The target was a YCII-related domain-containing protein from Burkholderiales, possibly a single domain of it: MRATGPTPPEAEAITAHFGYLQRLVGMGAVLMSGRTSALDERAFGLTLLRADTEAQALALMQADPVVARGVMRGELHPFRVELWSAQSPEEEL

The starting binder was a nanobody of 115 residues: QVQLQESGGGLVQAGGSLRLSCAVSGITSGINAMYWYRQAPGKQRELVAIITSKGSTLYADSAKGRFTISRDNTKNTVYLQMDNLKPEDTAVYYCNADELAEDYWGQGTQVTVSS

Predicted complex (target, then binder):
Amino acid sequence: MRATGPTPPEAEAITAHFGYLQRLVGMGAVLMSGRTSALDERAFGLTLLRADTEAQALALMQADPVVARGVMRGELHPFRVELWSAQSPEEEL
Amino acid sequence: QVQLQESGGGLVQAGGSLRLSCAVSGITSGINAMYWYRQAPGKQRELVAIITSKGSTLYADSAKGRFTISRDNTKNTVYLQMDNLKPEDTAVYYCNADELAEDYWGQGTQVTVSS
Repeated sequence: MRATGPTPPEAEAITAHFGYLQRLVGMGAVLMSGRTSALDERAFGLTLLRADTEAQALALMQADPVVARGVMRGELHPFRVELWSAQSPEEEL
Repeated sequence: QVQLQESGGGLVQAGGSLRLSCAVSGITSGINAMYWYRQAPGKQRELVAIITSKGSTLYADSAKGRFTISRDNTKNTVYLQMDNLKPEDTAVYYCNADELAEDYWGQGTQVTVSS
């Protein structure tokens, strides 16, 4: 995403992207998703996928509107969760 | 603009099967995933199945092993095959796509499963 903000097609893709990830979260296929706070070329998103196979994970990533429309480049990395907090990131005491 | 029309619902006895159809019309380029949802009376709408443009599928736990989402690109139609139906599957079923506004919902198709 450019430092001056997205073009109208990029903004549409980002909106669709958020909806896509929300659906996957509701289905249990996305365990968390977020992005860095940077607004320049150092910005990136991180999404933890649960899939039965690497091929399924790749297909899910490639169907993401921002990846499919070329707004962002997706990279798939096999990953094992070793630790997970019981407390939600947005949960307050 | 994309238009979706659900069909294929009906009354069926438990253990039976139904095949729902979602006819897709309008400008369909750019659709990366299609969805089936359902909503039972008094409950929140829940996502049942996803099919991506690459043909990968994903199911809610309540649907795994019994429901199959599929796509016929030549007919611009997405299907939901529902087997071994149970009374708790009774709901209005809706299809949706990434290109539609999050609050767009058609009339859906009623599925009623009797015991």

The site was largely helical, taking in target residues E12 to M27, the loop residue A29, and a second stretch from Q56 to R69. Residues are numbered sequentially along each chain, without an antibody scheme. All structures and binding outcomes here were computed, and none was measured. Each mutant was built on, and compared with, the best design so far, called the baseline.

The first mutant combined N32S in CDR1 with L58N in CDR2. N32 had rested on target A63, and L58 on target M27 and A29. After these changes, the predicted affinity was lower. No reliable pose emerged, although a polar asparagine would plausibly suit that nonpolar patch less well than leucine.

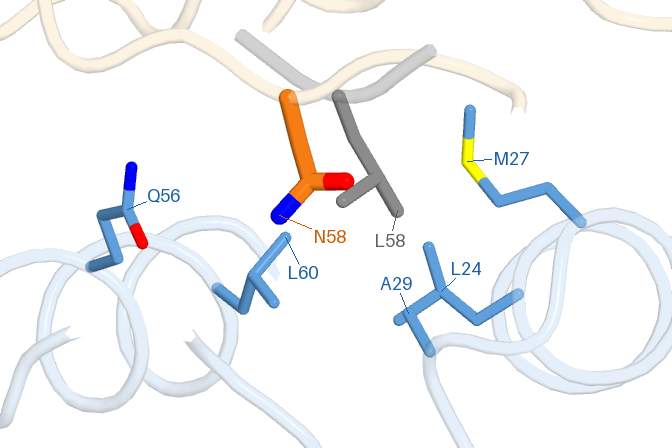
L58N near target M27, A29 and L60, with the old side chain gray, the new one orange and target residues blue. Each close-up shows one of several predicted models, with close polar atoms joined by dashes; a bond that most other predictions lack is treated as absent in the text.

D98E lengthened a CDR3 side chain that formed a salt bridge with target R23. According to the structural model, it left binding essentially unaffected. The glutamate kept the bridge and reached target A16, while binder A101 met target T15, but these additions brought no clear benefit and D98 stayed.

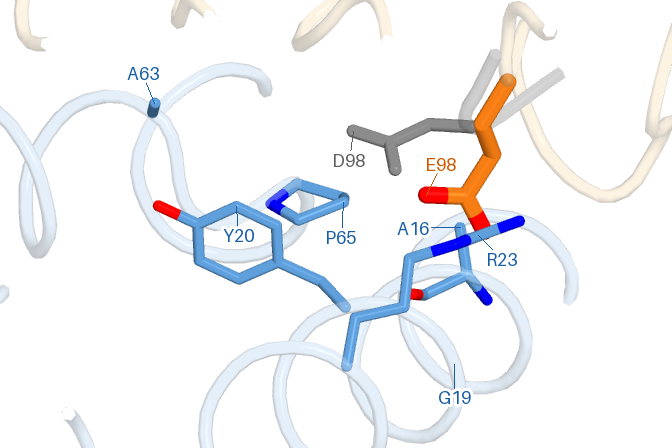
D98E with target A16, Y20 and R23.

A33L in CDR1 and L100R in CDR3 replaced residues with no steady hold on the target. On this prediction, the pair would make binding stronger, and it became the baseline. L33 lay against target Y20 and A63, R100 grazed target R69, and binder N32 gained a hydrogen bond to the backbone of target A63. The added packing or that bond may have helped, but neither change was tested alone.

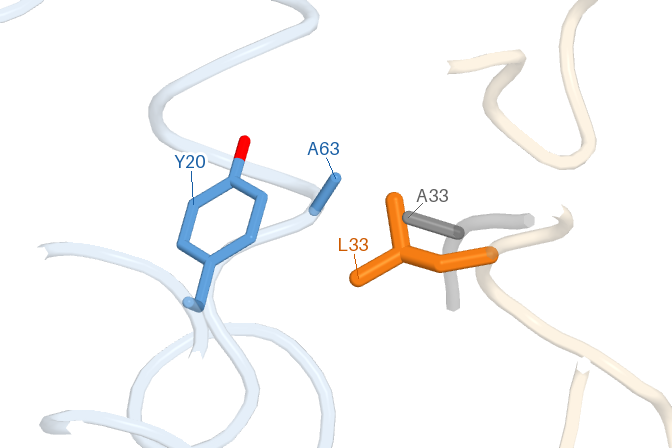
A33L with target Y20 and A63.

S56A altered a CDR2 residue that brushed target A59, and A101G a CDR3 residue without a lasting contact. Under these changes, the modelled interface became stronger, and both were kept. A56 still brushed target A59, while G101 lightly met target E12, T15 and A16. Binder L33 shifted from target A63 to P65, and binder N96 gained a hydrogen bond to target R23. Glycine may have let the loop settle closer to the helix.

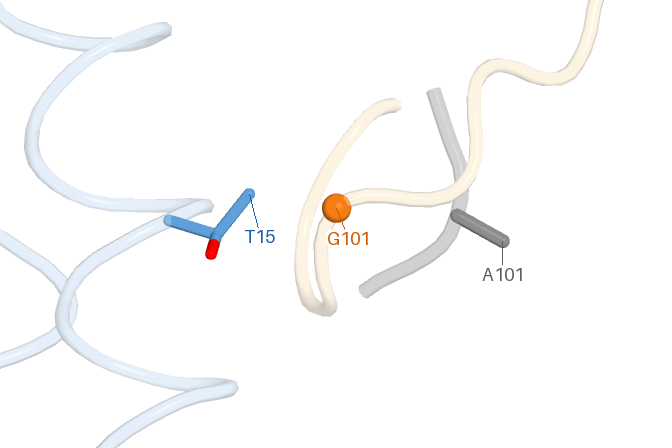
A101G beside target T15.

The next mutant carried N32D and Y35S, both in CDR1. N32 had bonded to the backbone of target A63, and Y35 had lain against target R23. After the two changes, the computed affinity was lower. D32 met target P65 and formed a salt bridge with R69, but S35 hardly reached R23, and binder L47 lost its contact with that arginine. The new charge pair apparently could not offset the loss of the aromatic ring or the backbone bond.

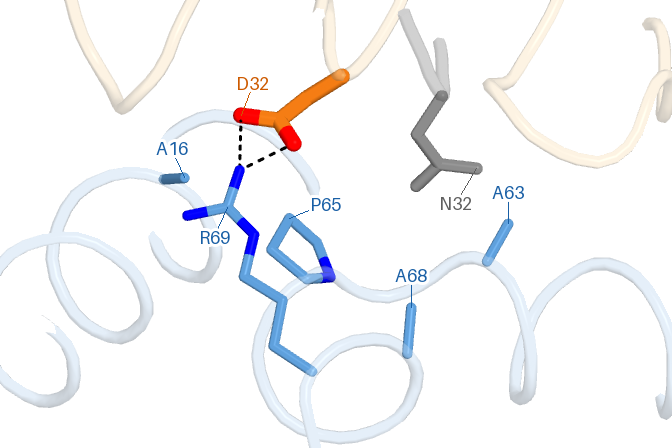
N32D with target A63, P65 and R69.

Y35S was then paired with I50V in CDR2, shrinking the residues that covered target R23 and M27, respectively. According to the structural model, this decreased binding sharply. The complex could not be placed with confidence, perhaps because too much packing surface had been removed from one patch.

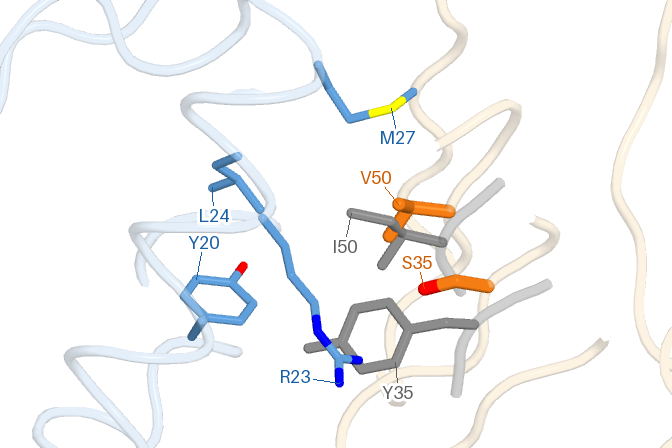
I50V and Y35S with target Y20, R23, L24 and M27.

Y35N and L58V changed the tyrosine on target R23 and the leucine on target M27 and A29. On this prediction, they would make binding weaker. V58 kept both partners and added target L60, whereas N35 only skimmed R23, making the missing ring the likelier cause.

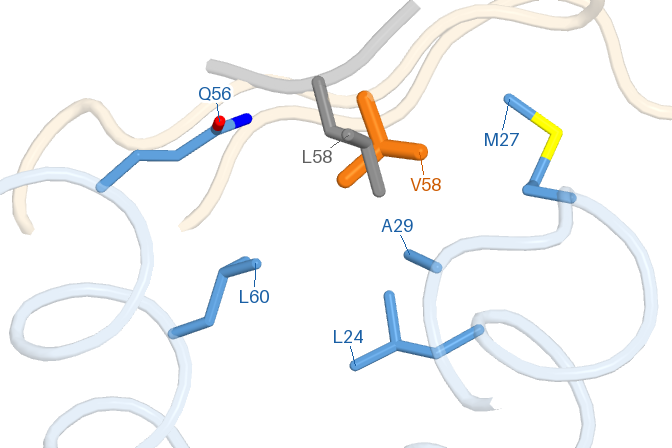
L58V with target M27, A29 and L60.

Y35L came with A56I, at positions that had pressed on target R23 and brushed target A59. Under these changes, the predicted interface became much weaker. There was no dependable pose to inspect, so crowding by the branched isoleucine could not be distinguished from the loss of tyrosine.

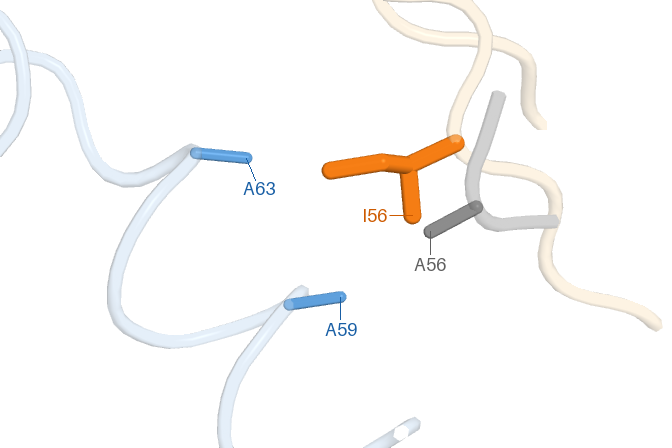
A56I near target A59 and A63.

D98E was tried again on the current baseline, where D98 still paired with target R23. After this single change, the predicted affinity was higher, and E98 was carried forward. The glutamate packed against target A16 and now formed its salt bridge with R69. The intervening changes, including those at nearby positions 100 and 101, had probably allowed the longer side chain to reach a different partner.

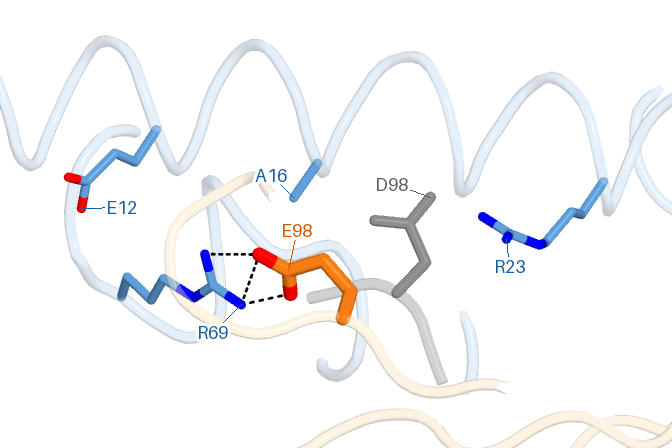
D98E with target E12, A16, R23 and R69.

G30S added a small polar side chain at a CDR1 position with no steady target contact. According to the structural model, binding was about the same. The serine also stayed clear of the target and was not adopted.

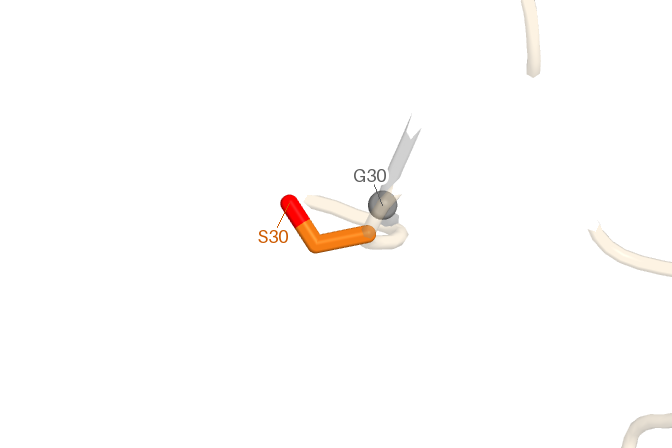
G30S, with no target residue close enough to be drawn.

R100Y and D103N removed two CDR3 charges. In the baseline, R100 by now packed against target E12 and formed a salt bridge with it, while D103 bridged to target R23. On this prediction, the pair would make binding weaker. Y100 only grazed target E12 and R69, and N103 was left with a hydrogen bond to R23, suggesting that neutral groups were poor substitutes for complementary charges.

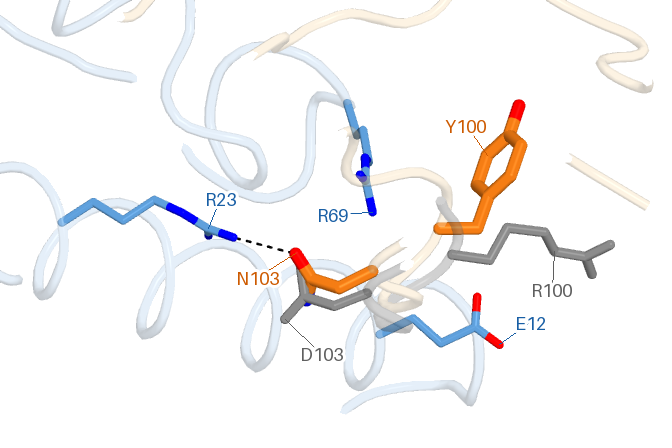
R100Y and D103N with target E12, R23 and R69.

Y35L returned alongside G101L. The tyrosine had lain on target R23, and the glycine had lightly touched target E12, T15 and R69. Under these changes, the modelled interface became far weaker. L35 still packed on R23 and L101 met E12, but binder E98 lost both A16 and R69. A bulky residue at 101 may have displaced CDR3, although the change at 35 could also have contributed.

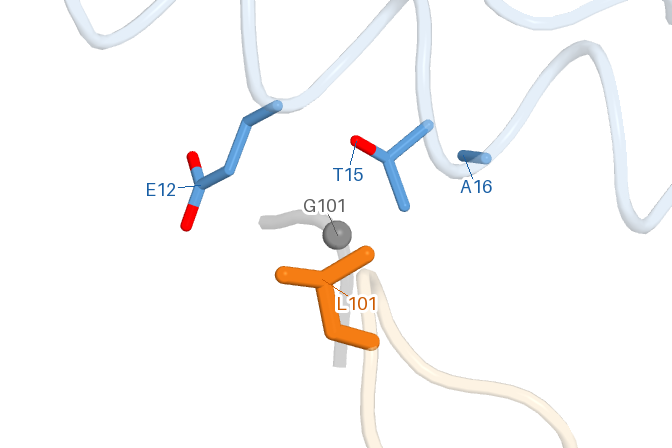
G101L with target E12, T15 and A16.

Y35E and N96Y altered two partners of target R23, one packing against it and the other hydrogen bonding to it. After these changes, the computed affinity was lower. E35 kept the packing and added a salt bridge, but Y96 made no steady contact, and framework residue Y37 lost its own hydrogen bond to R23. The new bridge seemed insufficient to replace the arrangement around the arginine.

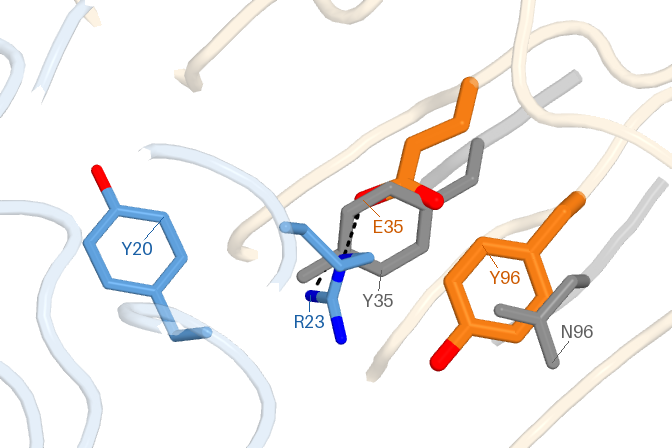
Y35E and N96Y with target Y20 and R23.

D103G removed the CDR3 carboxylate paired with target R23. According to the structural model, it greatly decreased binding. G103 made no lasting contact, and the bridge from binder R100 to target E12 also disappeared. Since this change stood alone, it suggested that D103 both engaged the arginine and helped hold the loop in position.

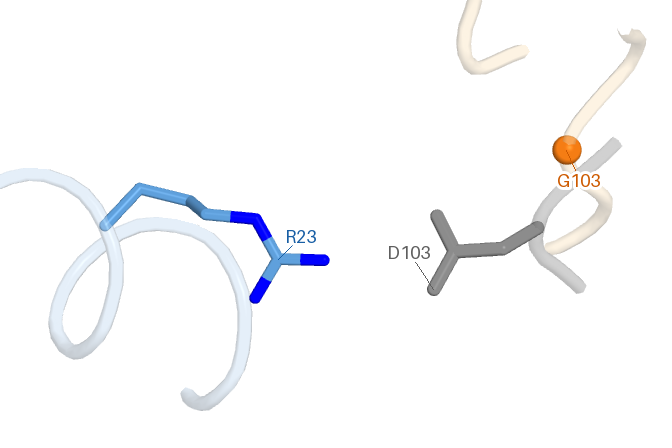
D103G beside target R23.

R100G and G101D replaced the arginine paired with target E12 and the glycine that skirted target E12, T15 and R69. On this prediction, they would make binding weaker. G100 merely brushed R69, D101 placed its negative charge against E12, and binder E98 slipped off target A16. An attraction had probably been exchanged for a repulsion.

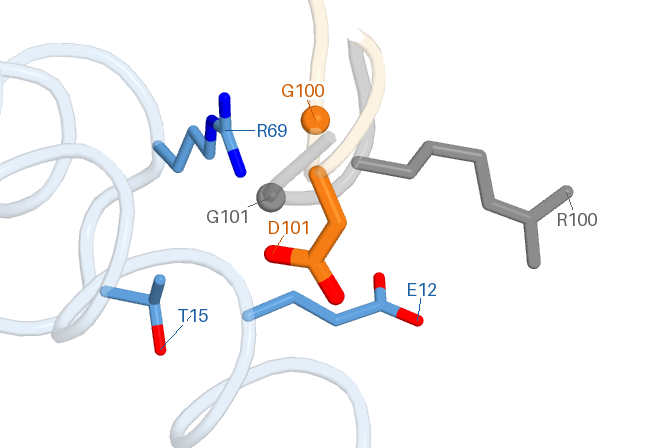
G101D and R100G with target E12, T15 and R69.

Y35A truncated the residue lying on target R23, while T57H changed a CDR2 residue whose backbone bonded to target Q56. Under these changes, the predicted interface became much weaker. H57 preserved the backbone bond, but A35 lost contact with the target, binder L47 left R23, and binder E98 lost its bridge to target R69. The missing ring was again the more plausible explanation.

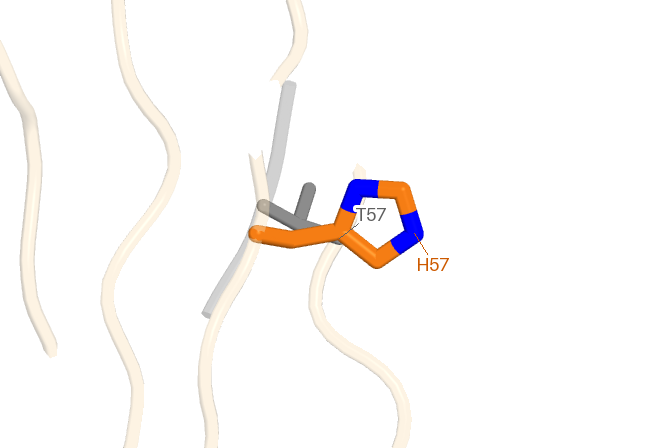
T57H, with no target residue near enough to be shown.

L33A restored the original alanine where leucine had packed on target Y20 and P65, and K54G removed a CDR2 side chain that grazed target Q62. After these changes, the predicted affinity was higher, and both entered the baseline. A33 and G54 only lightly touched target Y20 and A59, respectively, but binder N32 gained packing on target A63, and binder A56 on target L60. Less bulk may have let the loops seat more closely, and L33 was evidently dispensable in this setting.

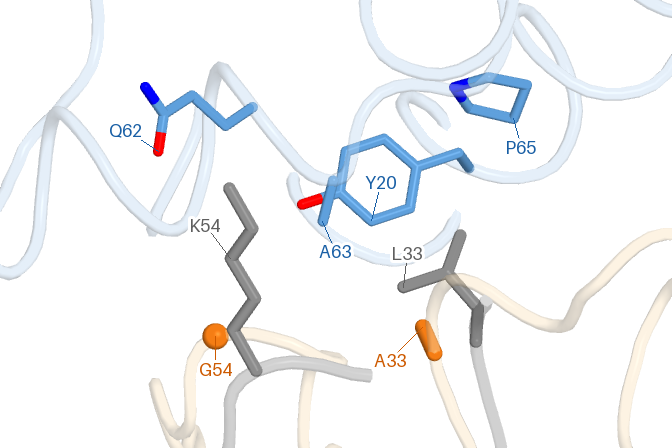
L33A and K54G with target Y20, Q62, A63 and P65.

N32Y was combined with Y59F in CDR2. N32 had packed on target A63 and hydrogen bonded to its backbone and to target R69, while Y59 had brushed target M27. According to the structural model, binding was essentially unchanged, and the baseline stood. Y32 lay on target A63 and A68, perhaps trading hydrogen bonds for comparable packing, while F59 kept the same faint contact.

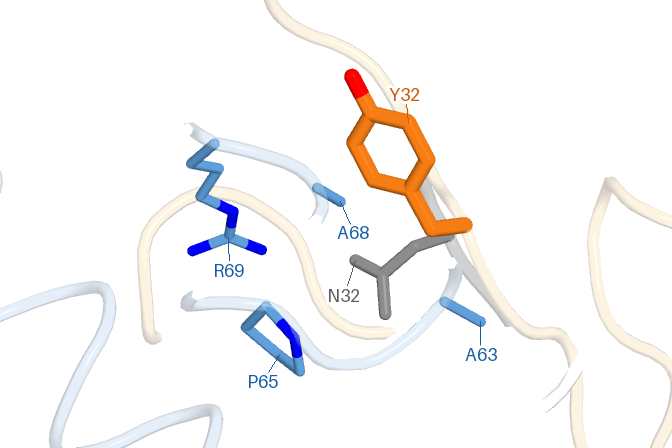
N32Y with target A63, P65, A68 and R69.

The best design carried K54G, S56A, D98E, L100R and A101G, had a confidently modelled interface, and was predicted to bind far better than the starting nanobody: QVQLQESGGGLVQAGGSLRLSCAVSGITSGINAMYWYRQAPGKQRELVAIITSGGATLYADSAKGRFTISRDNTKNTVYLQMDNLKPEDTAVYYCNAEERGEDYWGQGTQVTVSS

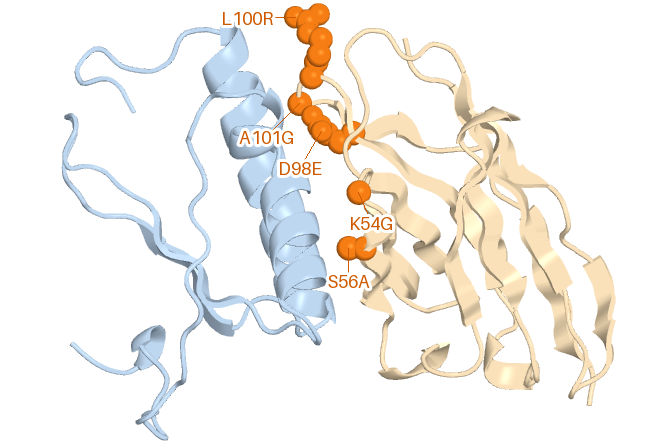
The final complex, with the target pale blue, the binder pale orange and side chains differing from the start as orange spheres.

The predictions favored a binder that surrounded target R23, with Y35 and L47 for packing, Y37 and N96 for hydrogen bonds, and an acidic D103 for a salt bridge. Every mutant lacking Y35 fared worse, although each also carried a second change. Elsewhere in CDR3, the preferred charges complemented the target, with the long glutamate at 98 reaching target R69 and the arginine at 100 meeting target E12.

The nonpolar patch of target M27, A29 and L60 was best served by hydrophobic binder residues, namely L47, I50, A56 and L58. Binder N32 and T52 covered target A63, though tyrosine appeared tolerable at 32, and the backbone of residue 57 held target Q56. Small residues at binder positions 33, 54, 56 and 101 suited the final arrangement. The predictions argued against losing the ring at 35 or the charges at 100 and 103, against bulk at 101 and possibly 56, and against placing an acid beside target E12.